The binder, an antibody Fv, covers a mostly helical surface on a bromodomain of human bromodomain-containing protein 2 (BRD2), where aromatic and aliphatic side chains lie among polar ones.

Target sequence: RVTNQLQYLHKVVMKALWKHQFAWPFRQPVDAVKLGLPDYHKIIKQPMDMGTIKRRLENNYYWAASECMQDFNTMFTNCYIYNKPTDDIVLMAQTLEKIFLQKVASM

Starting Fv: VH: EVQLVQSGAEVKKPGASVKVSCKASGYTLDDYPIHWVRQAPGQGLEWIGGIAIILDKTFYRRKFQGRVTMTADTSTSTVYMELSSLRSEDTAVYYCARYTFPREPKDYWGQGTLVTVSS VL: DVQVTQSPSSLSASVGDRVTITCRSSESISKIYGIYLLSWYLHKPGKAPQLLIYEASKRASGVPDRFSGSGSGTDFTLTISSLQPEDFATYYCQQSSLSSSTFGQGTKVEIK

Structure prediction before any mutation:
């Protein structure tokens, strides 16, 4: 389904996040084998990434904006669960999340 | 084009403070962290600290904690570094920089600001 | 705090020589998704540092292919395959993160 809020999430929010310099680890699913993370899927039961979210937006997968925002929250939360608070990847996710929340506040 | 332009040279007495500015253009200031690096005469490059502007977080090398404050003014696209309780060994050229990061092939450095501490 | 030590502290070389500089950290260098946060800089008096290598092994834009970087873990190397007159400078390795940075003490490359 397409709504004004889902269109905003696609054309404004995702567009801004996708091009950000910190976005590249989040543009595709975590490849635990390639990255040498053998425990990743033991700890993270609901993987999520911006590539998946973007595809869902393009294919009108979401019924409501809250579903899309939950996928973003899952992606950020997975990063915070798996990694140490001092790891750069967490600061990168926090930066993207701050931008996400700022853009959503204008929705 | 991204540019970082710093304020001019300063001469200070021991015990004083100095505040160096770094004006960014060609990008939105709070999209990237800014770091400060100095080089004293005959010495190597020394990281002082950095500011993650969008997160409102600063990070200082331990030896400068308590003497350094980094701030940003996004309305003027300017970052500031203030160093207090100056000593002669603080005489150096001070640089602001936007470092490279994974998948970011370019960095950007200010032109440097000479701070001289003498009695 | 991560400490980073370069070797040698200085060297003398002639134009055309192969030059190797090493960088060793006290701890494994930070990485993001397998990418090391290690850079090499060239620095000349009166100029800002110039980025040569980022991500341990990638040449920065406009950097000649005589410069190469390699290494992993705690040991990293900058190689200049054929030294040119403009390459006489001080070289620094840098381990960085979003929240910290450490430069090596520098390696001065002088004309013989």
């Amino acid at each position: 389904r397409v709504t004004n809020q889902l269109q905003y999430l696609h054309k404004v929010v995702m567009k801004a996040l996708w091009k950000h310099q910190f976005a590249w680890p989040f543009r595709q699913p975590v490849d635990a084998v390639k990255l040498g993370l053998p425990d990743y899927h033991k700890i993270i039961k609901q993987p999520m990434d911006m590539g998946t979210i973007k595809r869902r937006l393009e294919n009108n997968y979401y019924w409501a904006a809250s579903e899309c925002m939950q996928d973003f929250n899952t992606m950020f939360t997975n990063c915070y669960i798996y990694n140490k608070p001092t790891d750069d990847i967490v600061l990168m996710a926090q930066t993207l999340e701050k931008i996400f929340l700022q853009k959503v506040a204008s929705m | 084009e991204v540019q970082l332009v710093q304020s001019g040279a300063e001469v200070k007495k021991p015990g004083a403070s100095v505040k160096v500015s770094c004006k960014a253009s060609g990008y939105t200031l709070d999209d990237y962290p800014i770091h400060w690096v100095r080089q004293a005469p005959g010495q190597g490059l020394e990281w002082i600290g950095g500011i993650a502007i969008i997160l409102d977080k600063t990070f200082y090398r331990r030896k400068f904690q308590g003497r350094v404050t980094m701030t940003a003014d996004t309305s003027t696209s300017t970052v500031y570094m203030e160093l207090s309780s100056l000593r002669s060994e603080d005489t150096a050229v001070y640089y602001c920089a936007r470092y490279t990061f994974p998948r970011e092939p370019k960095d950007y450095w200010g032109q440097g600001t000479l701070v001289t501490v003498s009695s | 705090d991560v400490q980073v030590t370069q070797s040698p502290s200085s060297l003398s070389a002639s134009v055309g020589d192969r030059v190797t500089i090493t960088c060793r950290s006290s701890e494994s260098i930070s990485k993001i998704y397998g990418i090391y946060l290690l850079s090499w800089y060239l620095h000349k008096p009166g100029k800002a540092p110039q980025l040569l290598i980022y991500e341990a092994s990638k040449r920065a834009s406009g950097v000649p292919d005589r410069f190469s970087g390699s290494g992993s873990g705690t040991d990293f190397t900058l190689t200049i395959s054929s030294l040119q007159p403009e390459d006489f400078a001080t070289y620094y390795c840098q381990q960085s993160s979003l929240s910290s940075s450490t430069f090596g003490q520098g390696t001065k490359v002088e004309i013989k």

The structures and every effect on binding described here are computed predictions, not measurements. Numbering is sequential along each chain and follows no antibody scheme.

At the start, light-chain CDR-L1 and heavy-chain CDR-H3 meet around target W24. CDR-H1 lies against target Q21 and F22, CDR-L3 reaches target F22, D88 and L91, and CDR-H2 follows the target helix from Q94 to I99. Each round is compared with the baseline, the best design so far.

## Round 1: CDR-L1

By the model's reckoning, light-chain I32L gives a stronger binder than the start. Leucine keeps target W24 and M92 and trades D88 for I89, plausibly a better partner for an aliphatic side chain. This becomes the baseline.

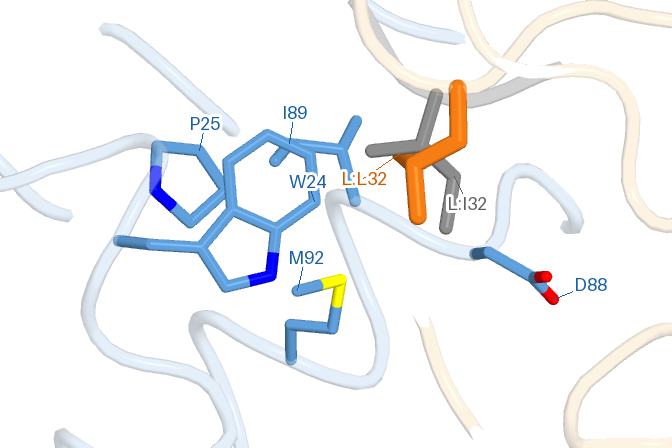
Light-chain I32L, with the old side chain gray, the new one orange, and target W24, D88, I89 and M92 blue. The close-ups each come from a single predicted structure, whose polar contacts are dashed; the text goes by what most predictions agree on, which may be fewer bonds.

## Round 2: CDR-H2 and H3

Heavy-chain L55T with E104N is predicted to be sharply affinity-reducing. The original residues rest on target Q94 and Q21, respectively. The variant cannot be placed reliably, so its contacts offer no explanation.

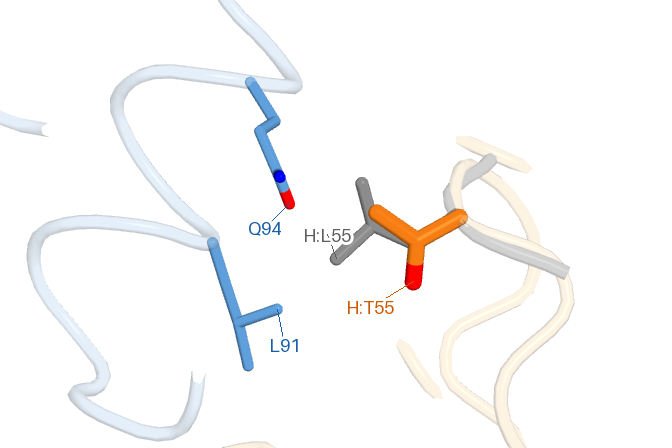
Heavy-chain L55T near target L91 and Q94, with the old binder superposed on the new pose.

## Round 3: CDR-H2

Set against the baseline, heavy-chain L55Q with F59Q has far inferior computed binding. Position 55 leaves target Q94 for L91 and a hydrogen bond to T95, while position 59 has no stable contact either way. Both polar replacements at 55 accompany large losses, suggesting a preference for hydrophobic packing, though neither is tested alone.

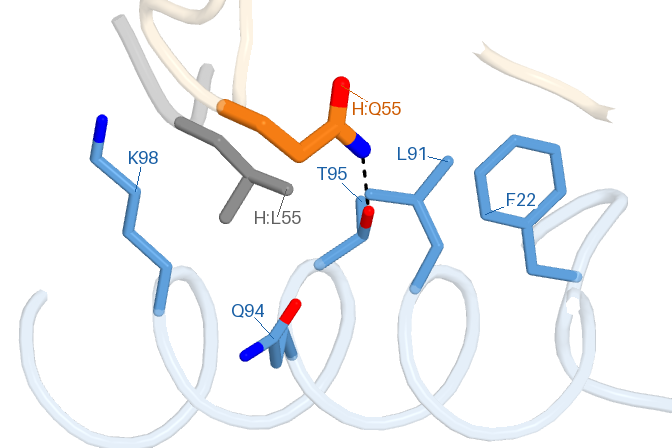
Heavy-chain L55Q beside target L91, Q94 and T95.

## Round 4: CDR-L1 and L3

What light-chain Y33V and L98H do to modelled binding is weaken it. Valine retains target L35 but loses the tyrosine's W24, P25 and I89. Histidine adds hydrogen bonds to target T86 and D88 but leaves F22, and the pose shifts. The polar gains apparently cannot repay the lost packing.

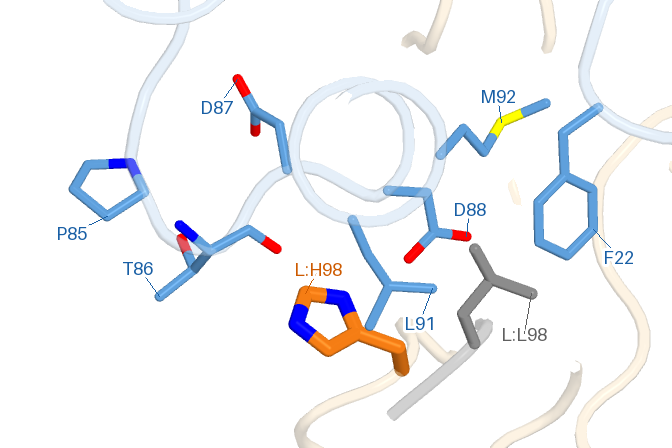
Light-chain L98H with target F22, T86, D88 and L91.

## Round 5: CDR-H2, H3 and L1

The model rates heavy-chain I54L and R103G with light-chain Y33Q about as good a binder as the baseline. Leucine keeps target K98 and I99 but drops T95, and glycine gives up target W24. Glutamine still spans target W24, P25 and L35, a reach valine lacked. The baseline stays.

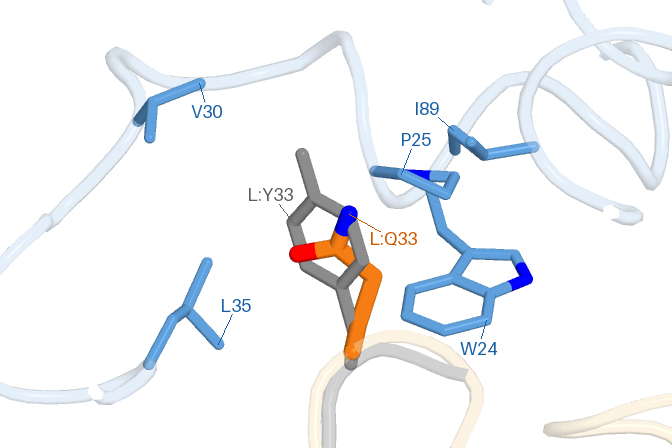
Light-chain Y33Q with target W24, P25 and L35.

## Round 6: CDR-H3 and L1

Heavy-chain E104Q and K106Y with light-chain L32I are affinity-reducing in the prediction. Heavy-chain 104 loses target Q21, and 106 has no steady partner before or after. The light-chain reversion surrenders target I89 and M92, consistent with the earlier preference for leucine.

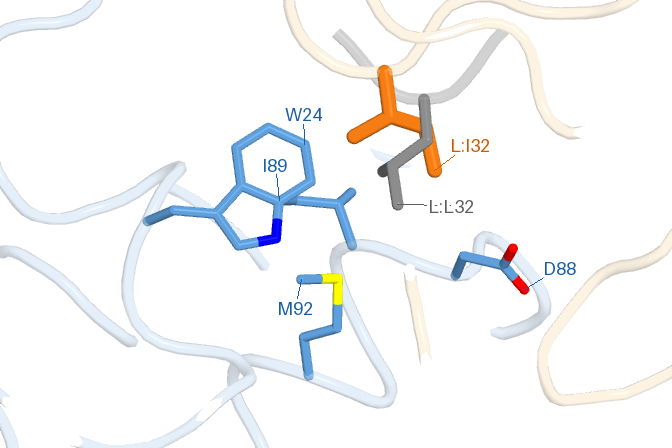
Light-chain L32I with target W24, D88, I89 and M92.

## Round 7: CDR-H3

Compared with the baseline, heavy-chain R103G with E104Q shows inferior predicted binding. Glycine loses target W24, and glutamine only grazes target Q21. The same glycine is tolerated in round 5, so the cost may come from loosening both neighbouring contacts together.

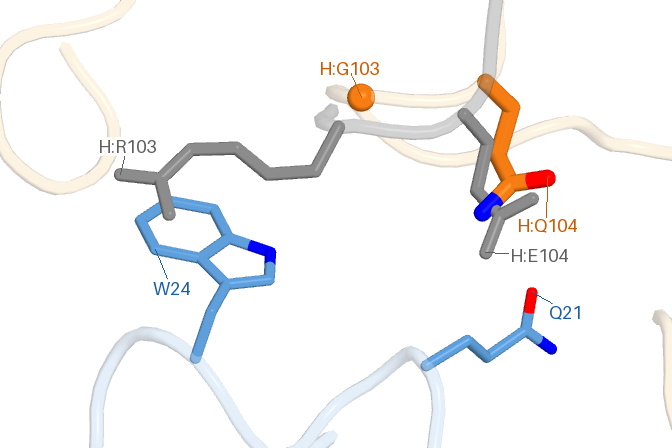
Heavy-chain R103G and E104Q with target Q21 and W24.

## Round 8: CDR-H2 and L3

The expected effect of heavy-chain A52L and I54L with light-chain S96G is to strengthen binding. Heavy-chain L52 reaches target L91, which alanine did not, and heavy-chain L54 holds target K98 and I99. Light-chain 96 still makes no lasting contact.

Nearby, heavy-chain F59 joins in on target L91, and heavy-chain L55 adds target T95 and K98. Fuller packing along the helix is the likely reason, although no single edit can be credited. All three enter the baseline.

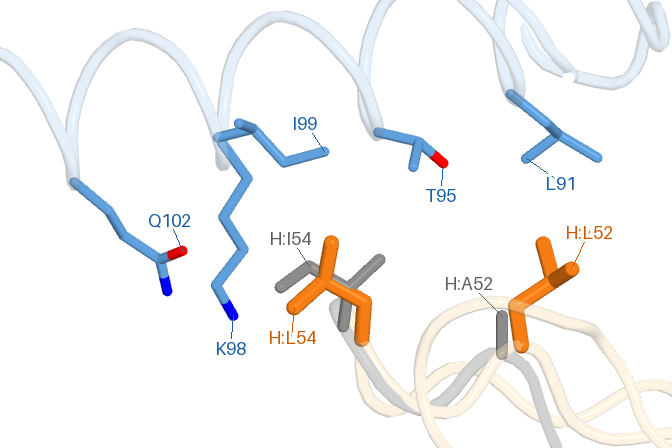
Heavy-chain A52L and I54L with target L91, T95, K98 and I99.

## Round 9: CDR-H3

By the model's estimate, heavy-chain R103I makes a weaker binder. Both side chains lie against target W24, and contacts elsewhere are both gained and lost, leaving no clear explanation.

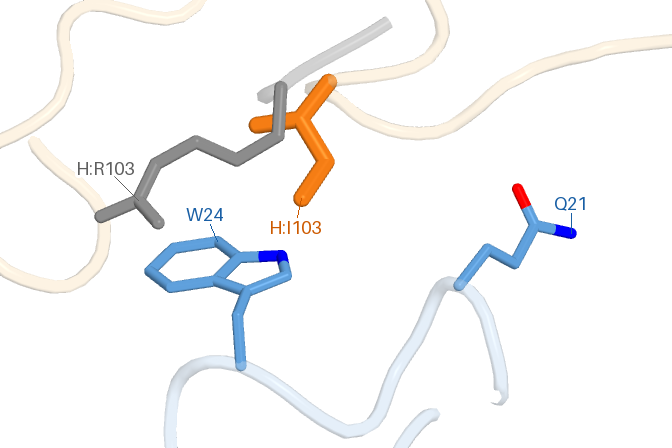
Heavy-chain R103I with target Q21 and W24.

## Round 10: CDR-H2, L1 and L3

Heavy-chain L54D with light-chain L32W and S99R is computed to be strongly affinity-reducing. Aspartate loses the packing on target K98 and I99. Tryptophan abandons target W24 and M92 for a pocket including V30, L37, Y40 and N83, while arginine hydrogen-bonds to the target backbone at P85 and T86. These new contacts seem a poor exchange for the original hydrophobic ones.

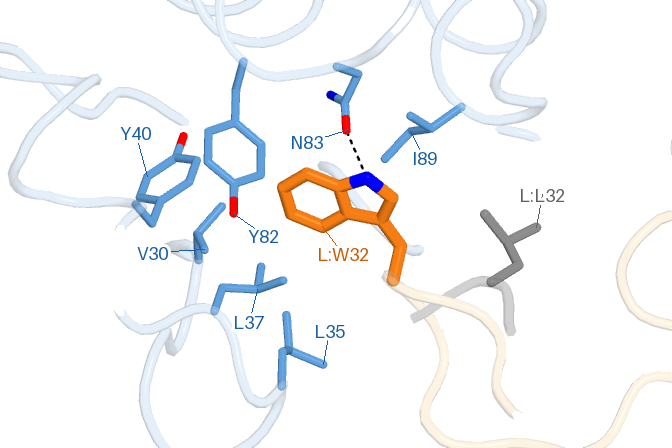
Light-chain L32W among target V30, L37, Y40, Y82 and N83.

## Round 11: CDR-H2, H3 and L1

Against the baseline, heavy-chain L54Q and E104K with light-chain I35F give inferior modelled binding. Glutamine keeps target I99 and the backbone hydrogen bond to K98, but its packing moves from K98 to T95. Lysine loses target Q21, and phenylalanine, despite its bulk, loses target W24. Any of these could contribute.

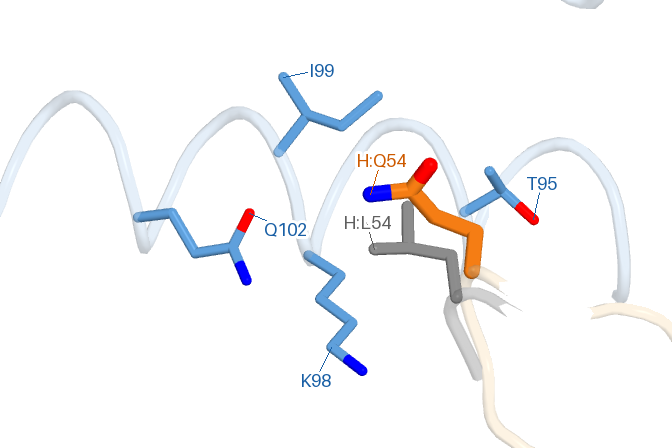
Heavy-chain L54Q with target T95, K98 and I99.

## Round 12: CDR-H3 and L1

Heavy-chain R103K and light-chain Y33R leave predicted binding about as it is. Lysine stays on target W24, and arginine covers target W24, P25, L35 and I89 as tyrosine did. Its long aliphatic stem and flat guanidinium presumably stand in for the ring.

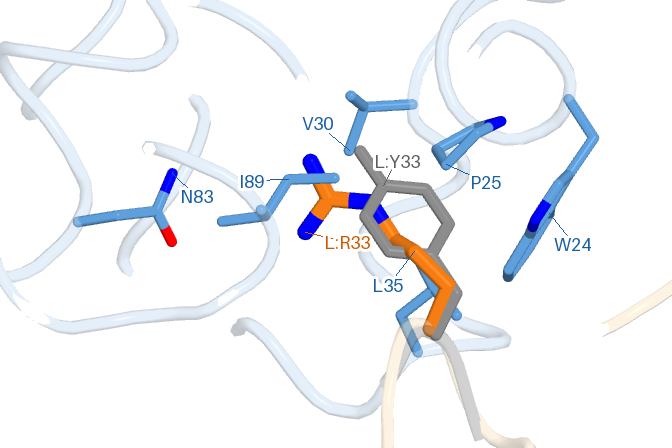
Light-chain Y33R with target W24, P25, L35 and I89.

## Round 13: CDR-H3

As the model sees it, heavy-chain R103K alone binds about as well as the baseline. The contact with target W24 persists, suggesting that either long cationic side chain suits the indole.

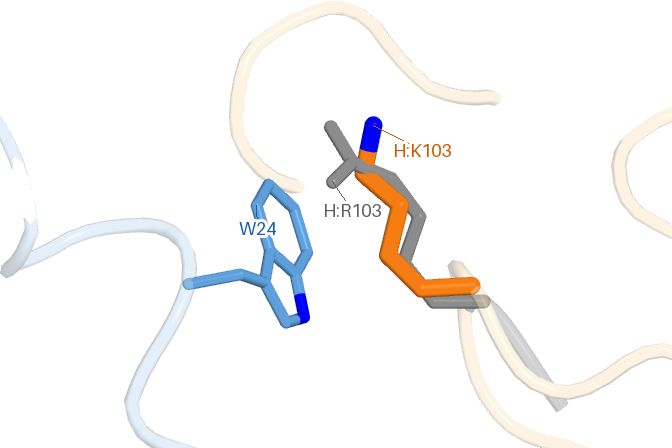
Heavy-chain R103K beside target W24.

## Round 14: CDR-L1

Light-chain Y33Q alone is predicted to be roughly affinity-neutral. Glutamine lets go of target I89 but retains W24, P25 and L35, so an aromatic ring appears dispensable here.

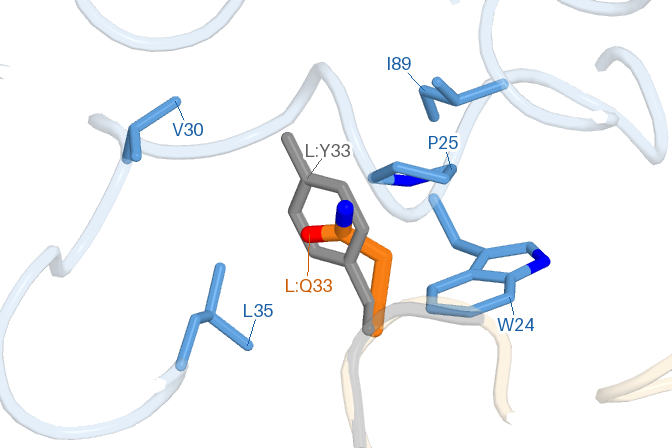
Light-chain Y33Q with target W24, P25, L35 and I89.

## Round 15: CDR-H3 and L1

Heavy-chain D107S with light-chain Y33R is practically indistinguishable from the baseline in computed binding. Neither residue at heavy-chain 107 steadily touches the target. Arginine loses target I89 but hydrogen-bonds to the P25 backbone, with no evident net benefit.

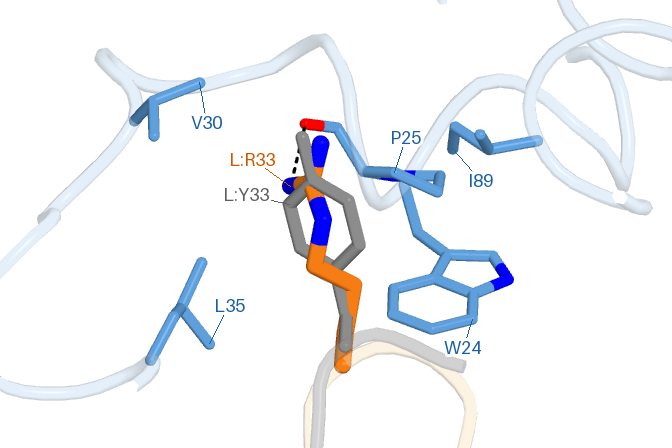
Light-chain Y33R near target W24, P25 and I89.

## Round 16: CDR-H1, H3 and L1

What heavy-chain D31Y and R103W with light-chain L32A do to predicted binding is weaken it greatly. Tyrosine meets target I99, and the backbone hydrogen bond to target Q21 goes. Tryptophan spreads over target Q21, W24 and R27. Alanine merely brushes target W24 and L35 and loses D88, I89 and M92, probably leaving this patch underpacked.

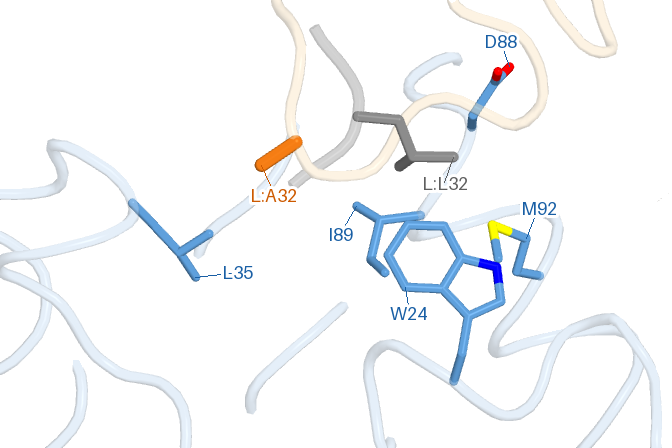
Light-chain L32A with target W24, D88, I89 and M92.

## Round 17: CDR-H2 and H3

By the model's reckoning, heavy-chain L54I with R103G is about as good a binder as the baseline. Isoleucine regains target T95 alongside K98 and I99, while glycine forfeits target W24. Together with round 5, this suggests that either aliphatic isomer serves at heavy-chain 54.

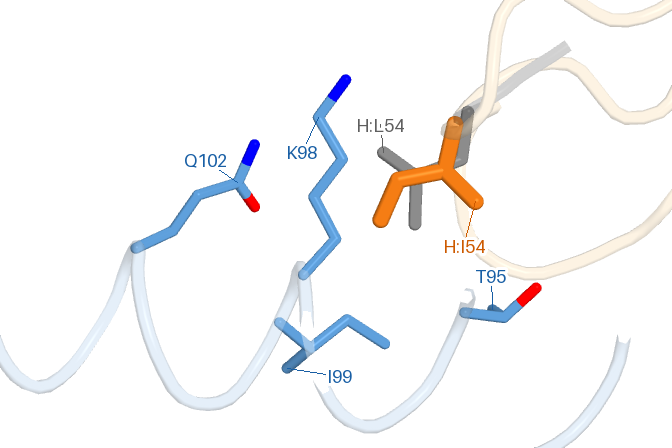
Heavy-chain L54I with target T95, K98 and I99.

## Round 18: CDR-H3 and L1

Heavy-chain E104Q with light-chain Y33R is modelled as affinity-enhancing. Both keep their predecessors' packing and add a hydrogen bond, glutamine to target Q21 and arginine to the backbone of target P25. Unlike glutamate, glutamine can donate as well as accept.

The arginine's earlier neutral showings point toward the glutamine, but that edit also appears in the losses of rounds 6 and 7, where it scarcely engages target Q21, if at all. The benefit probably depends on context. Both edits join the baseline.

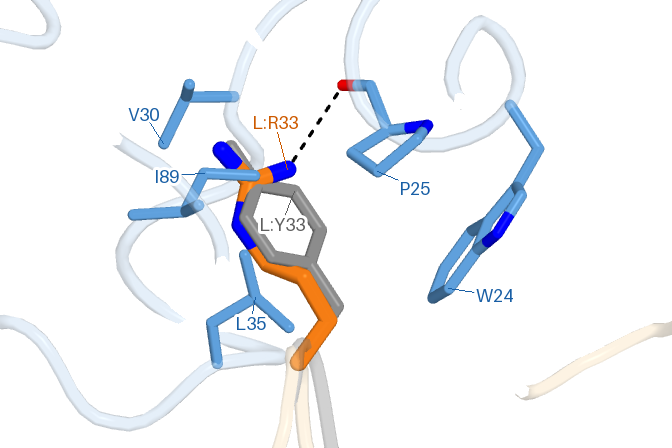
Light-chain Y33R beside target W24, P25, L35 and I89.

## Round 19: CDR-H2 and L3

Set beside the baseline, heavy-chain L52V with light-chain L98M shows much the same predicted binding. The shorter valine loses target L91, while methionine keeps target F22, D88 and L91 and adds M92. The effects may offset each other, and neither edit is kept.

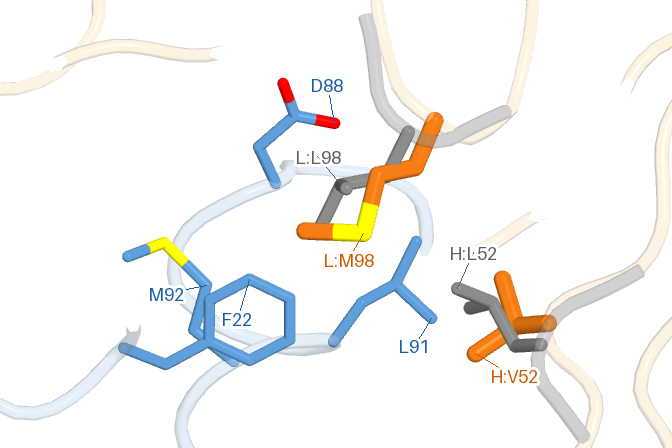
Light-chain L98M and heavy-chain L52V with target F22, D88, L91 and M92.

## The final design

The best design comes from round 18 and is predicted to bind far better than the start, with a confidently modelled interface. It carries heavy-chain A52L, I54L and E104Q and light-chain I32L, Y33R and S96G.

Final Fv: VH: EVQLVQSGAEVKKPGASVKVSCKASGYTLDDYPIHWVRQAPGQGLEWIGGILILLDKTFYRRKFQGRVTMTADTSTSTVYMELSSLRSEDTAVYYCARYTFPRQPKDYWGQGTLVTVSS VL: DVQVTQSPSSLSASVGDRVTITCRSSESISKLRGIYLLSWYLHKPGKAPQLLIYEASKRASGVPDRFSGSGSGTDFTLTISSLQPEDFATYYCQQGSLSSSTFGQGTKVEIK

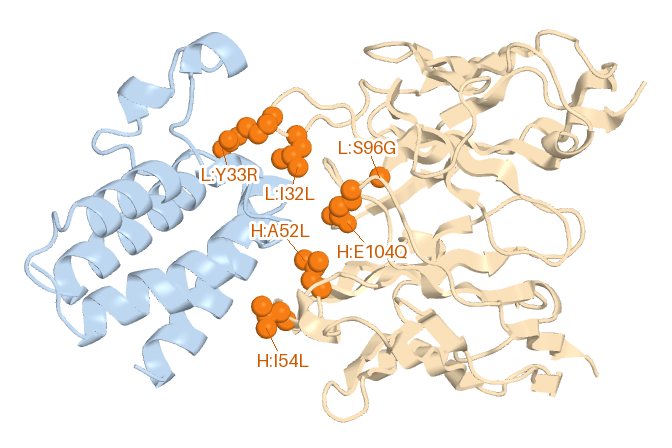
The final complex, with the target pale blue, the binder pale orange and side chains that differ from the start as orange spheres.

## What this target wants

Around target W24, I89 and M92, the predictions favor leucine at light-chain 32, supported by light-chain I35. Light-chain 33 appears to need enough reach for target W24 and P25, which tyrosine, glutamine and arginine all provide. Heavy-chain 103 accepts arginine or lysine, and glycine in some combinations, but disfavors isoleucine.

Along the target helix from L91 to I99, they favor aliphatic side chains: leucine at heavy-chain 52 and 55, and leucine or isoleucine at 54. Light-chain L98 and the unedited heavy-chain F101 cover target F22. Hydrogen bonds look most useful when added to intact packing, as with heavy-chain Q104 and light-chain R33 together.

The predictions argue against polar residues at heavy-chain 54 and 55, and against very small or very bulky ones at light-chain 32, although that evidence comes from combined edits.